User: How does this minibinder sit on its target, a DUF309 domain-containing protein from Tautonia sociabilis?

Target: MPPFTYIPGGPWPRPSLGAAGLLAGKSPRGEIPPIGEEHGASSPAFRLGVRLYNAGYYWEAHEAWETLWHAIGRTGPTADVLKGLITLAAAGVKVRQGQPRGVATHAGRAAVLFRASRERTGRDRLLGIDLVGLEAVALRVAARPPVGPGPEAGVVPGLLGPPIEPLSEE

Starting binder: GPFDRDAFARRLMLRLIRAAAGLRERLRRRGGLSKPVEDAIQDRLADAVVELYTAASRGASRESLEREFRALRRRFRD

This is the structural model for those sequences.
Amino acid sequence: MPPFTYIPGGPWPRPSLGAAGLLAGKSPRGEIPPIGEEHGASSPAFRLGVRLYNAGYYWEAHEAWETLWHAIGRTGPTADVLKGLITLAAAGVKVRQGQPRGVATHAGRAAVLFRASRERTGRDRLLGIDLVGLEAVALRVAARPPVGPGPEAGVVPGLLGPPIEPLSEE
Amino acid sequence: GPFDRDAFARRLMLRLIRAAAGLRERLRRRGGLSKPVEDAIQDRLADAVVELYTAASRGASRESLEREFRALRRRFRD
């Protein structure tokens, strides 16, 4: 894995922030298949985001999951889980920027999204991931934003909590 | 009009995802797909995507990003 992750406002030039900037995305021209509610193992974009998130590449994880979120139409309980993951990854970027209020805001939003998906479906697991555990992680991060290395340091895994480990299908 | 680097990088990332999926399918057909091989393909894809966004974060031109993409895509040929 490369030694650095993208951190807006770091030593690298900012990417263009056109209509598809950090928080906004249009549906990609390319198509990726939708995913089922029970597991993410069949979705390369979902698995890519998990791999990047667990390794501390929070910007890149955000981009991968946002692309999938747009491809599935951005609505429904699976979309709420993806948006929660996207927002939690954004909190990771904010940790690297040294912006604890931004960390708390994004992590708090992620917790709401994970809870909303649980309440809407009556399920504690979607995409093979533990929504109860993710909500708990997000609430802890919101209440006590972690301190990470500044934007000039290399990538650091685990700034938000334990890795996300989706269950495979049986 | 102005070059939308983020949107272009996302489109190239989707093409890398498709290239990795193609490699996985070719290996599956030949009986060479196992859990470790599938994990290695996912790791290779993650590395390629990070390298792509690193180039984008440095303000790479459309042409430079396309060149980077073509080099990264070669990692998913047989």

Reply: It binds through two helices in the model. On the first, R10 forms a salt bridge with target E63, while M13, L14 and I17 cover a helical surface including target L48, A64 and T67. On the second, E38 and D43 pair with target R47 and R51, Y53 hydrogen-bonds to target E63, and D47, V50, S57 and R58 meet the target's N-terminal loop. All structures and outcomes here are computed predictions, with nothing measured in a lab.

User: What do M13Q and I17V do to the binder?

Reply: The modelled interface deteriorates sharply, leaving no reliable pose. In the starting design, M13 lies against target E63, A64 and T67, and I17 against P44, A45 and L48. Glutamine is more polar and valine shorter, so either may weaken this packing. The starting design remains the template, the best so far, on which new mutations are made.

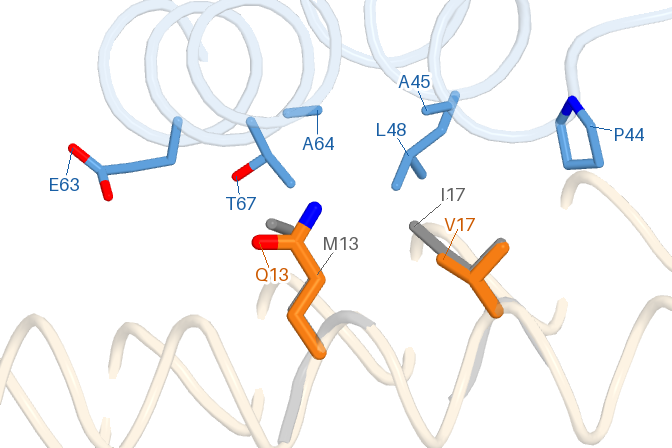
M13Q and I17V on the template's pose near target L48, A64 and T67, with old side chains gray, new ones orange and target residues blue. Only one of the repeated predictions is pictured each time, with dashes for its possible hydrogen bonds; the discussion ignores those that don't recur across predictions.

User: What about L45W with R58I?

Reply: Again the modelled interface deteriorates greatly, and the binder's placement becomes uncertain. Tryptophan may be too bulky where L45 meets target L48, and isoleucine may not reach target W12 as R58 does.

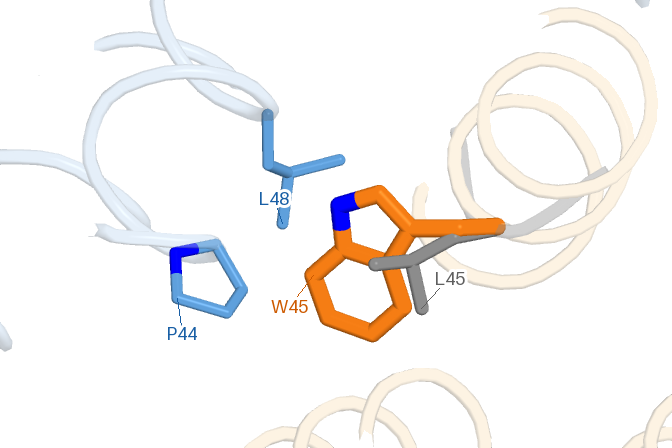
L45W on the template's pose, beside target P44 and L48.

User: And F3Y with D43E?

Reply: The modelled interface deteriorates badly, with no dependable pose. Binder F3, in a loop, has no stable target contact, whereas D43 pairs with target R51. Glutamate keeps the charge but adds length, which may suit that spot poorly.

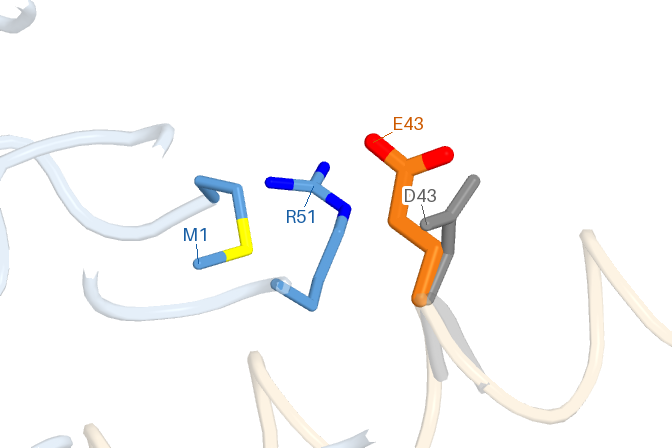
D43E on the template's pose, near target M1 and R51.

User: How do A21D and E51K fare?

Reply: The modelled interface improves greatly, and this design becomes the template. On the first helix, D21 rests against target P44, where alanine made no lasting contact. On the second, K51 packs against target P2, which glutamate only grazed. These added contacts plausibly help, though their separate contributions are unknown.

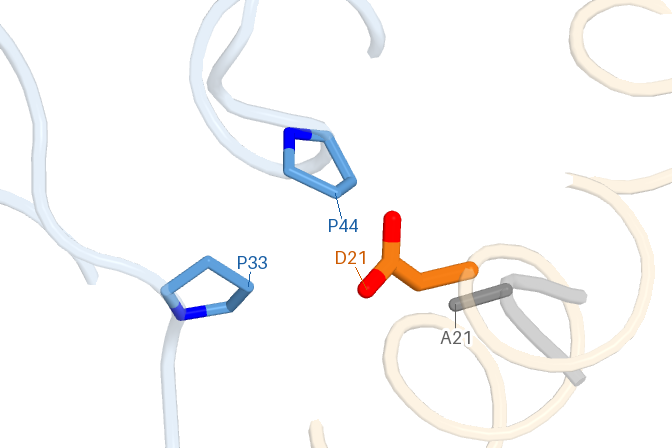
A21D beside target P33 and P44.

User: What happens with A7R and R74E?

Reply: The modelled interface is essentially unchanged, so the template stays. Neither position, on the first and third helices respectively, holds a target contact before or after. Elsewhere, binder R10 gains a salt bridge with target E66 while L14 loses target I32, changes that may offset each other.

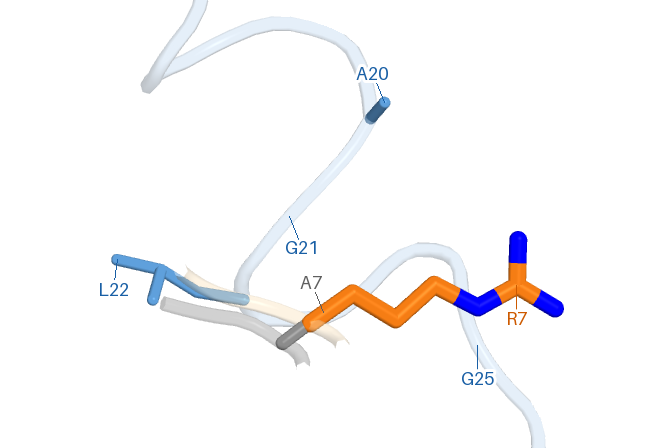
A7R near target A20, G21, L22 and G25.

User: And I17L with Y53F?

Reply: With these, the modelled interface deteriorates. L17 keeps isoleucine's partners, target P44, A45 and L48. F53 still lies on target E60 and E63, but loses its contact with W59 and, lacking a hydroxyl, the hydrogen bond to E63. That is the likelier cause, although leucine's different shape could contribute.

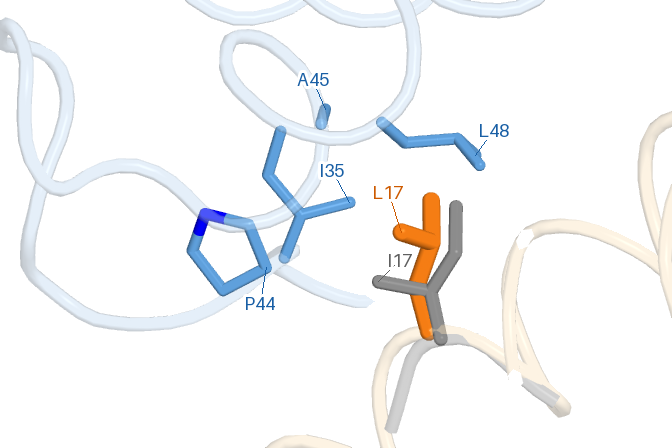
I17L among target I35, P44, A45 and L48.

User: What comes of R24I and S57W?

Reply: The modelled interface deteriorates steeply, and no trustworthy pose emerges. R24I removes a positive charge close to target R47, which would ordinarily ease repulsion. S57W, however, puts a large ring system where a small serine meets target Y6, so crowding is a plausible explanation.

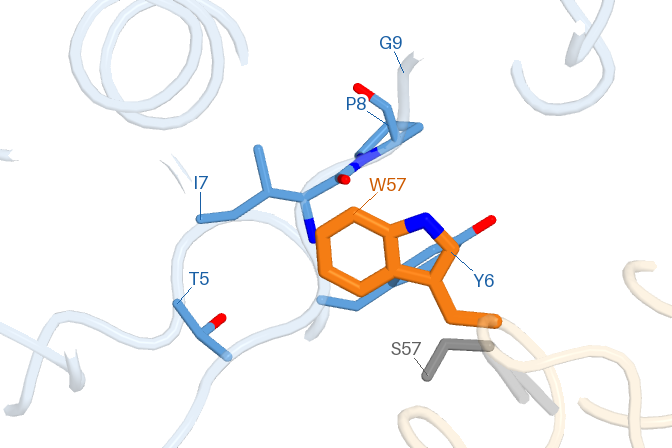
S57W on the template's pose, along target T5 to G9.

User: How about M13A and D47A?

Reply: Here the modelled interface deteriorates heavily, without a settled pose. In the template, M13 covers target E63 and A64, while D47 touches target M1 and hydrogen-bonds to its backbone. Alanine offers neither methionine's reach nor aspartate's hydrogen-bonding side chain, so both sites may suffer.

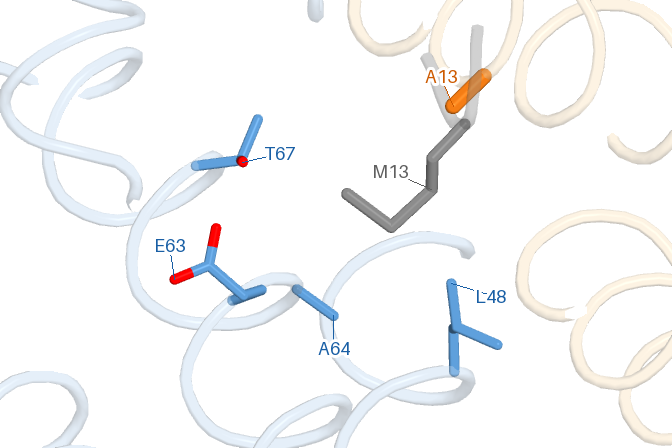
M13A near target L48, E63, A64 and T67.

User: What do R24H and D47S give?

Reply: The modelled interface deteriorates severely, and the pose is unresolved. Histidine should lessen the repulsion between binder position 24 and target R47. Serine can hydrogen-bond, but it is shorter than aspartate and uncharged, so it may not replace D47 against target M1.

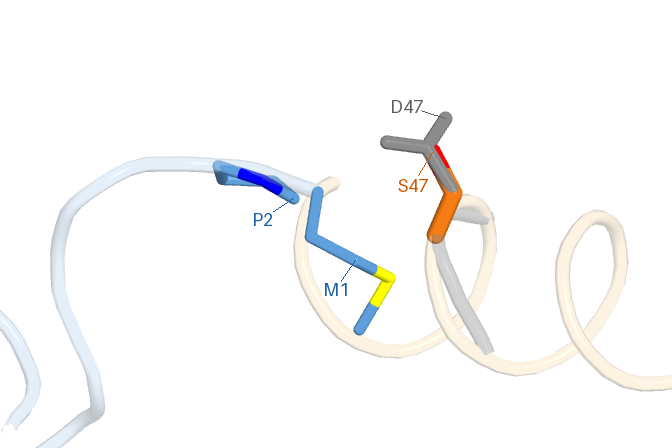
D47S on the template's pose, beside target M1 and P2.

User: And D47S alongside E38A?

Reply: The modelled interface again deteriorates greatly, with no convincing pose. Besides altering the contact with target M1, this design removes the carboxylate that pairs binder E38 with target R47. D47S is a recurring suspect, but it has not appeared alone.

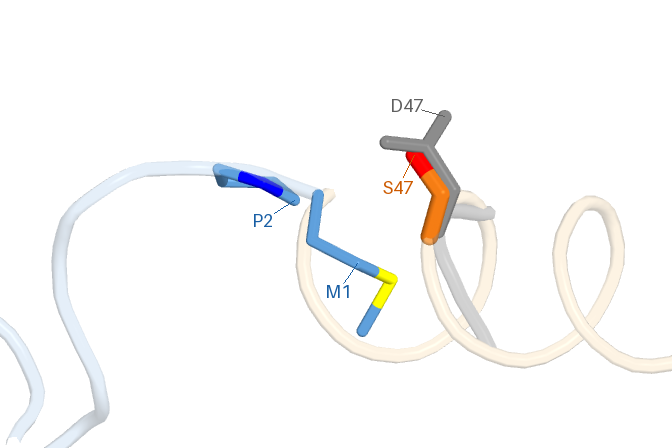
D47S laid onto the template's pose, with target M1 and P2.

User: What about A7Q with D78P?

Reply: The modelled interface improves, making this the new template. Q7 brushes target A24, where alanine had no regular partner, and the binder's last residue makes no steady contact as aspartate or proline. Binder R10 gains a salt bridge with target E66. That bridge also appeared with A7R and R74E, without benefit, but this time L14 keeps target I32, which may explain the difference.

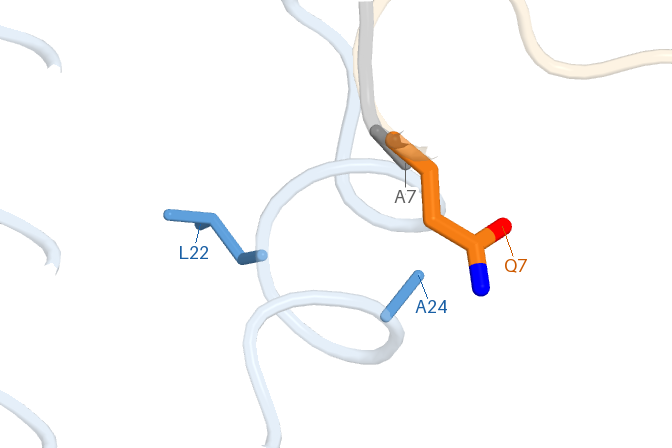
A7Q near target L22 and A24.

User: How do D43E and K51M turn out?

Reply: The modelled interface deteriorates substantially. E43 keeps the salt bridge with target R51 and now packs against it, while M51 touches target P2 as lysine did. Yet the binder shifts, with R18 gaining target P33 and L14 losing target I32. The contacts alone don't explain so large a drop; the longer acid or the lost positive charge may alter the seating.

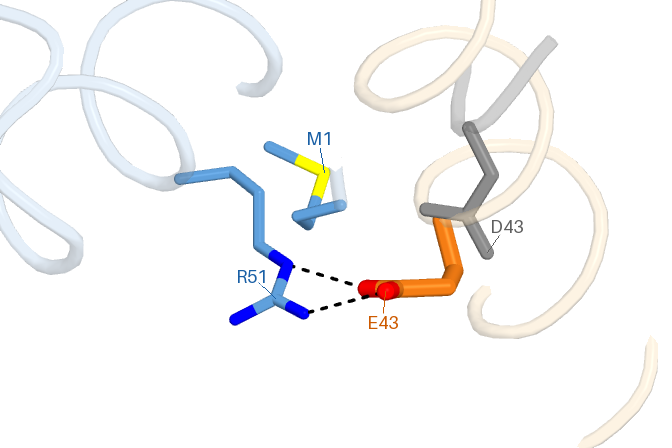
D43E beside target M1 and R51.

User: And E38R with V49I?

Reply: The modelled interface deteriorates drastically, leaving the pose in doubt. E38R puts a positive charge where glutamate paired with target R47, probably turning attraction into repulsion. V49 only skims target L48 and L52, and the effect of isoleucine's extra carbon there cannot be separated out.

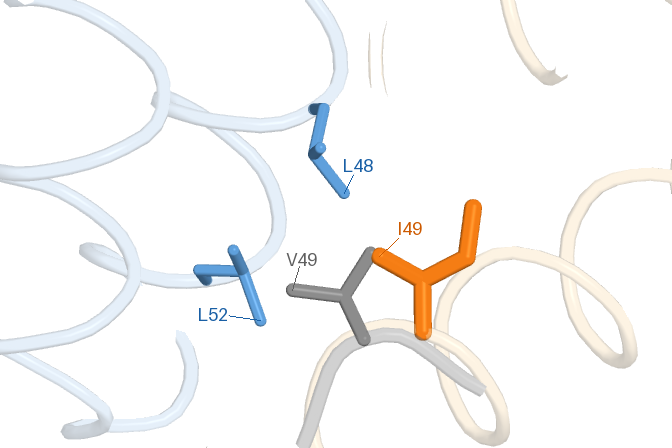
V49I on the template's pose, near target L48 and L52.

User: What follows from R18W and D47I?

Reply: Once more the modelled interface deteriorates sharply, with no credible pose. Tryptophan adds bulk and removes the charge where binder R18 lightly touches target E31. Isoleucine replaces the acid against target M1 with a branched hydrocarbon. Every design replacing D47 fares poorly, suggesting that aspartate matters, though each carries a second mutation.

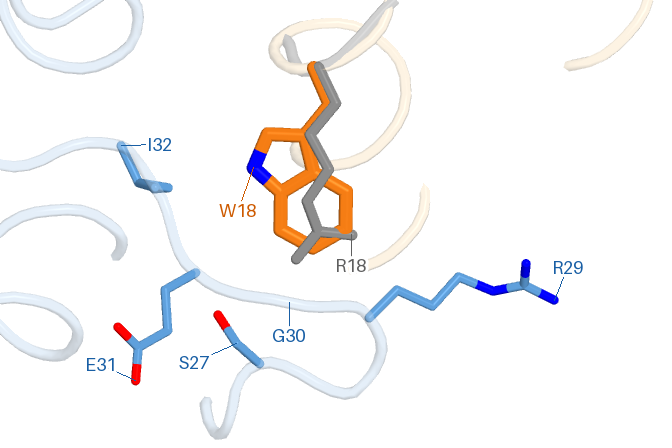
R18W on the template's pose, near target S27 and R29 to I32.

User: What do V50Y and Y53S do?

Reply: The modelled interface deteriorates greatly, and the binder has no clear placement. Tyrosine may overfill the space V50 occupies against target P2 and Y57. Serine lacks the ring that Y53 lays on target W59, E60 and E63, and is probably too short to keep the hydrogen bond to E63.

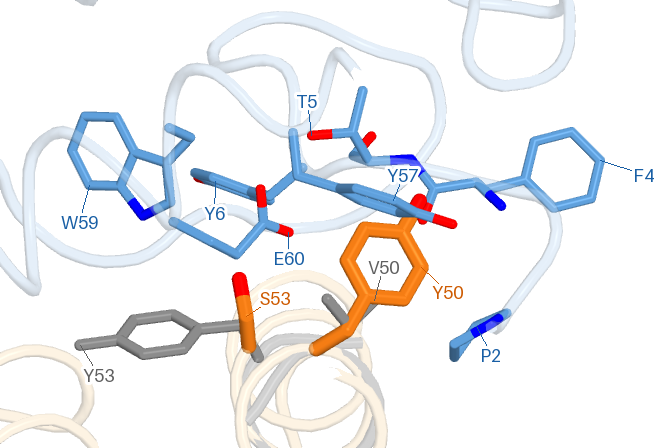
V50Y and Y53S on the template's pose, near target P2, Y57, W59 and E60.

User: Which design is best overall?

Reply: The one carrying A7Q, A21D, E51K and D78P. Its modelled interface improves greatly on the start and is confidently predicted.

Final binder: GPFDRDQFARRLMLRLIRAADGLRERLRRRGGLSKPVEDAIQDRLADAVVKLYTAASRGASRESLEREFRALRRRFRP

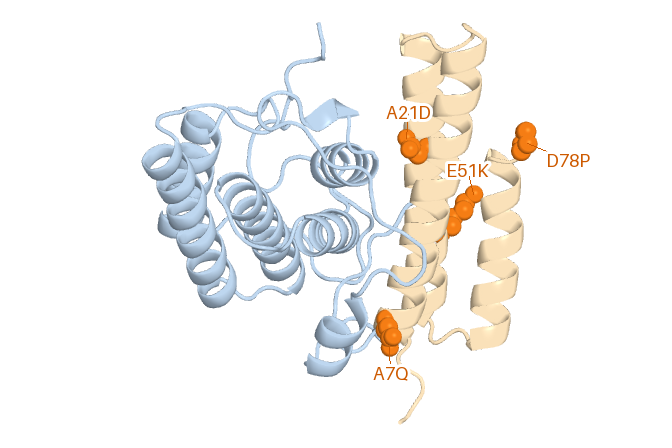
The final complex, with the target pale blue, the binder pale orange and side chains that differ from the start as orange spheres.

User: What does this target want from a binder?

Reply: Mutations came in pairs, so single-position preferences are inferences. The predictions favor moderately sized hydrophobic side chains at binder M13, L14, I17, L45 and V50, covering target A64, I32, T67, L48 and Y57. Around them, they favor complementary charges: R10 for target E63 and E66, E38 for R47, and the short acid D43 for R51. Y53 supplies both a ring and a hydroxyl for target E63, and D47 sits against target M1. The gains come with D21 and K51 together, against target P44 and P2, and with Q7 and P78 together.

The predictions argue against large aromatics at binder positions 45, 50 and 57, trimming M13 or Y53, replacing D47, lengthening D43, and placing a positive charge at position 38, opposite target R47.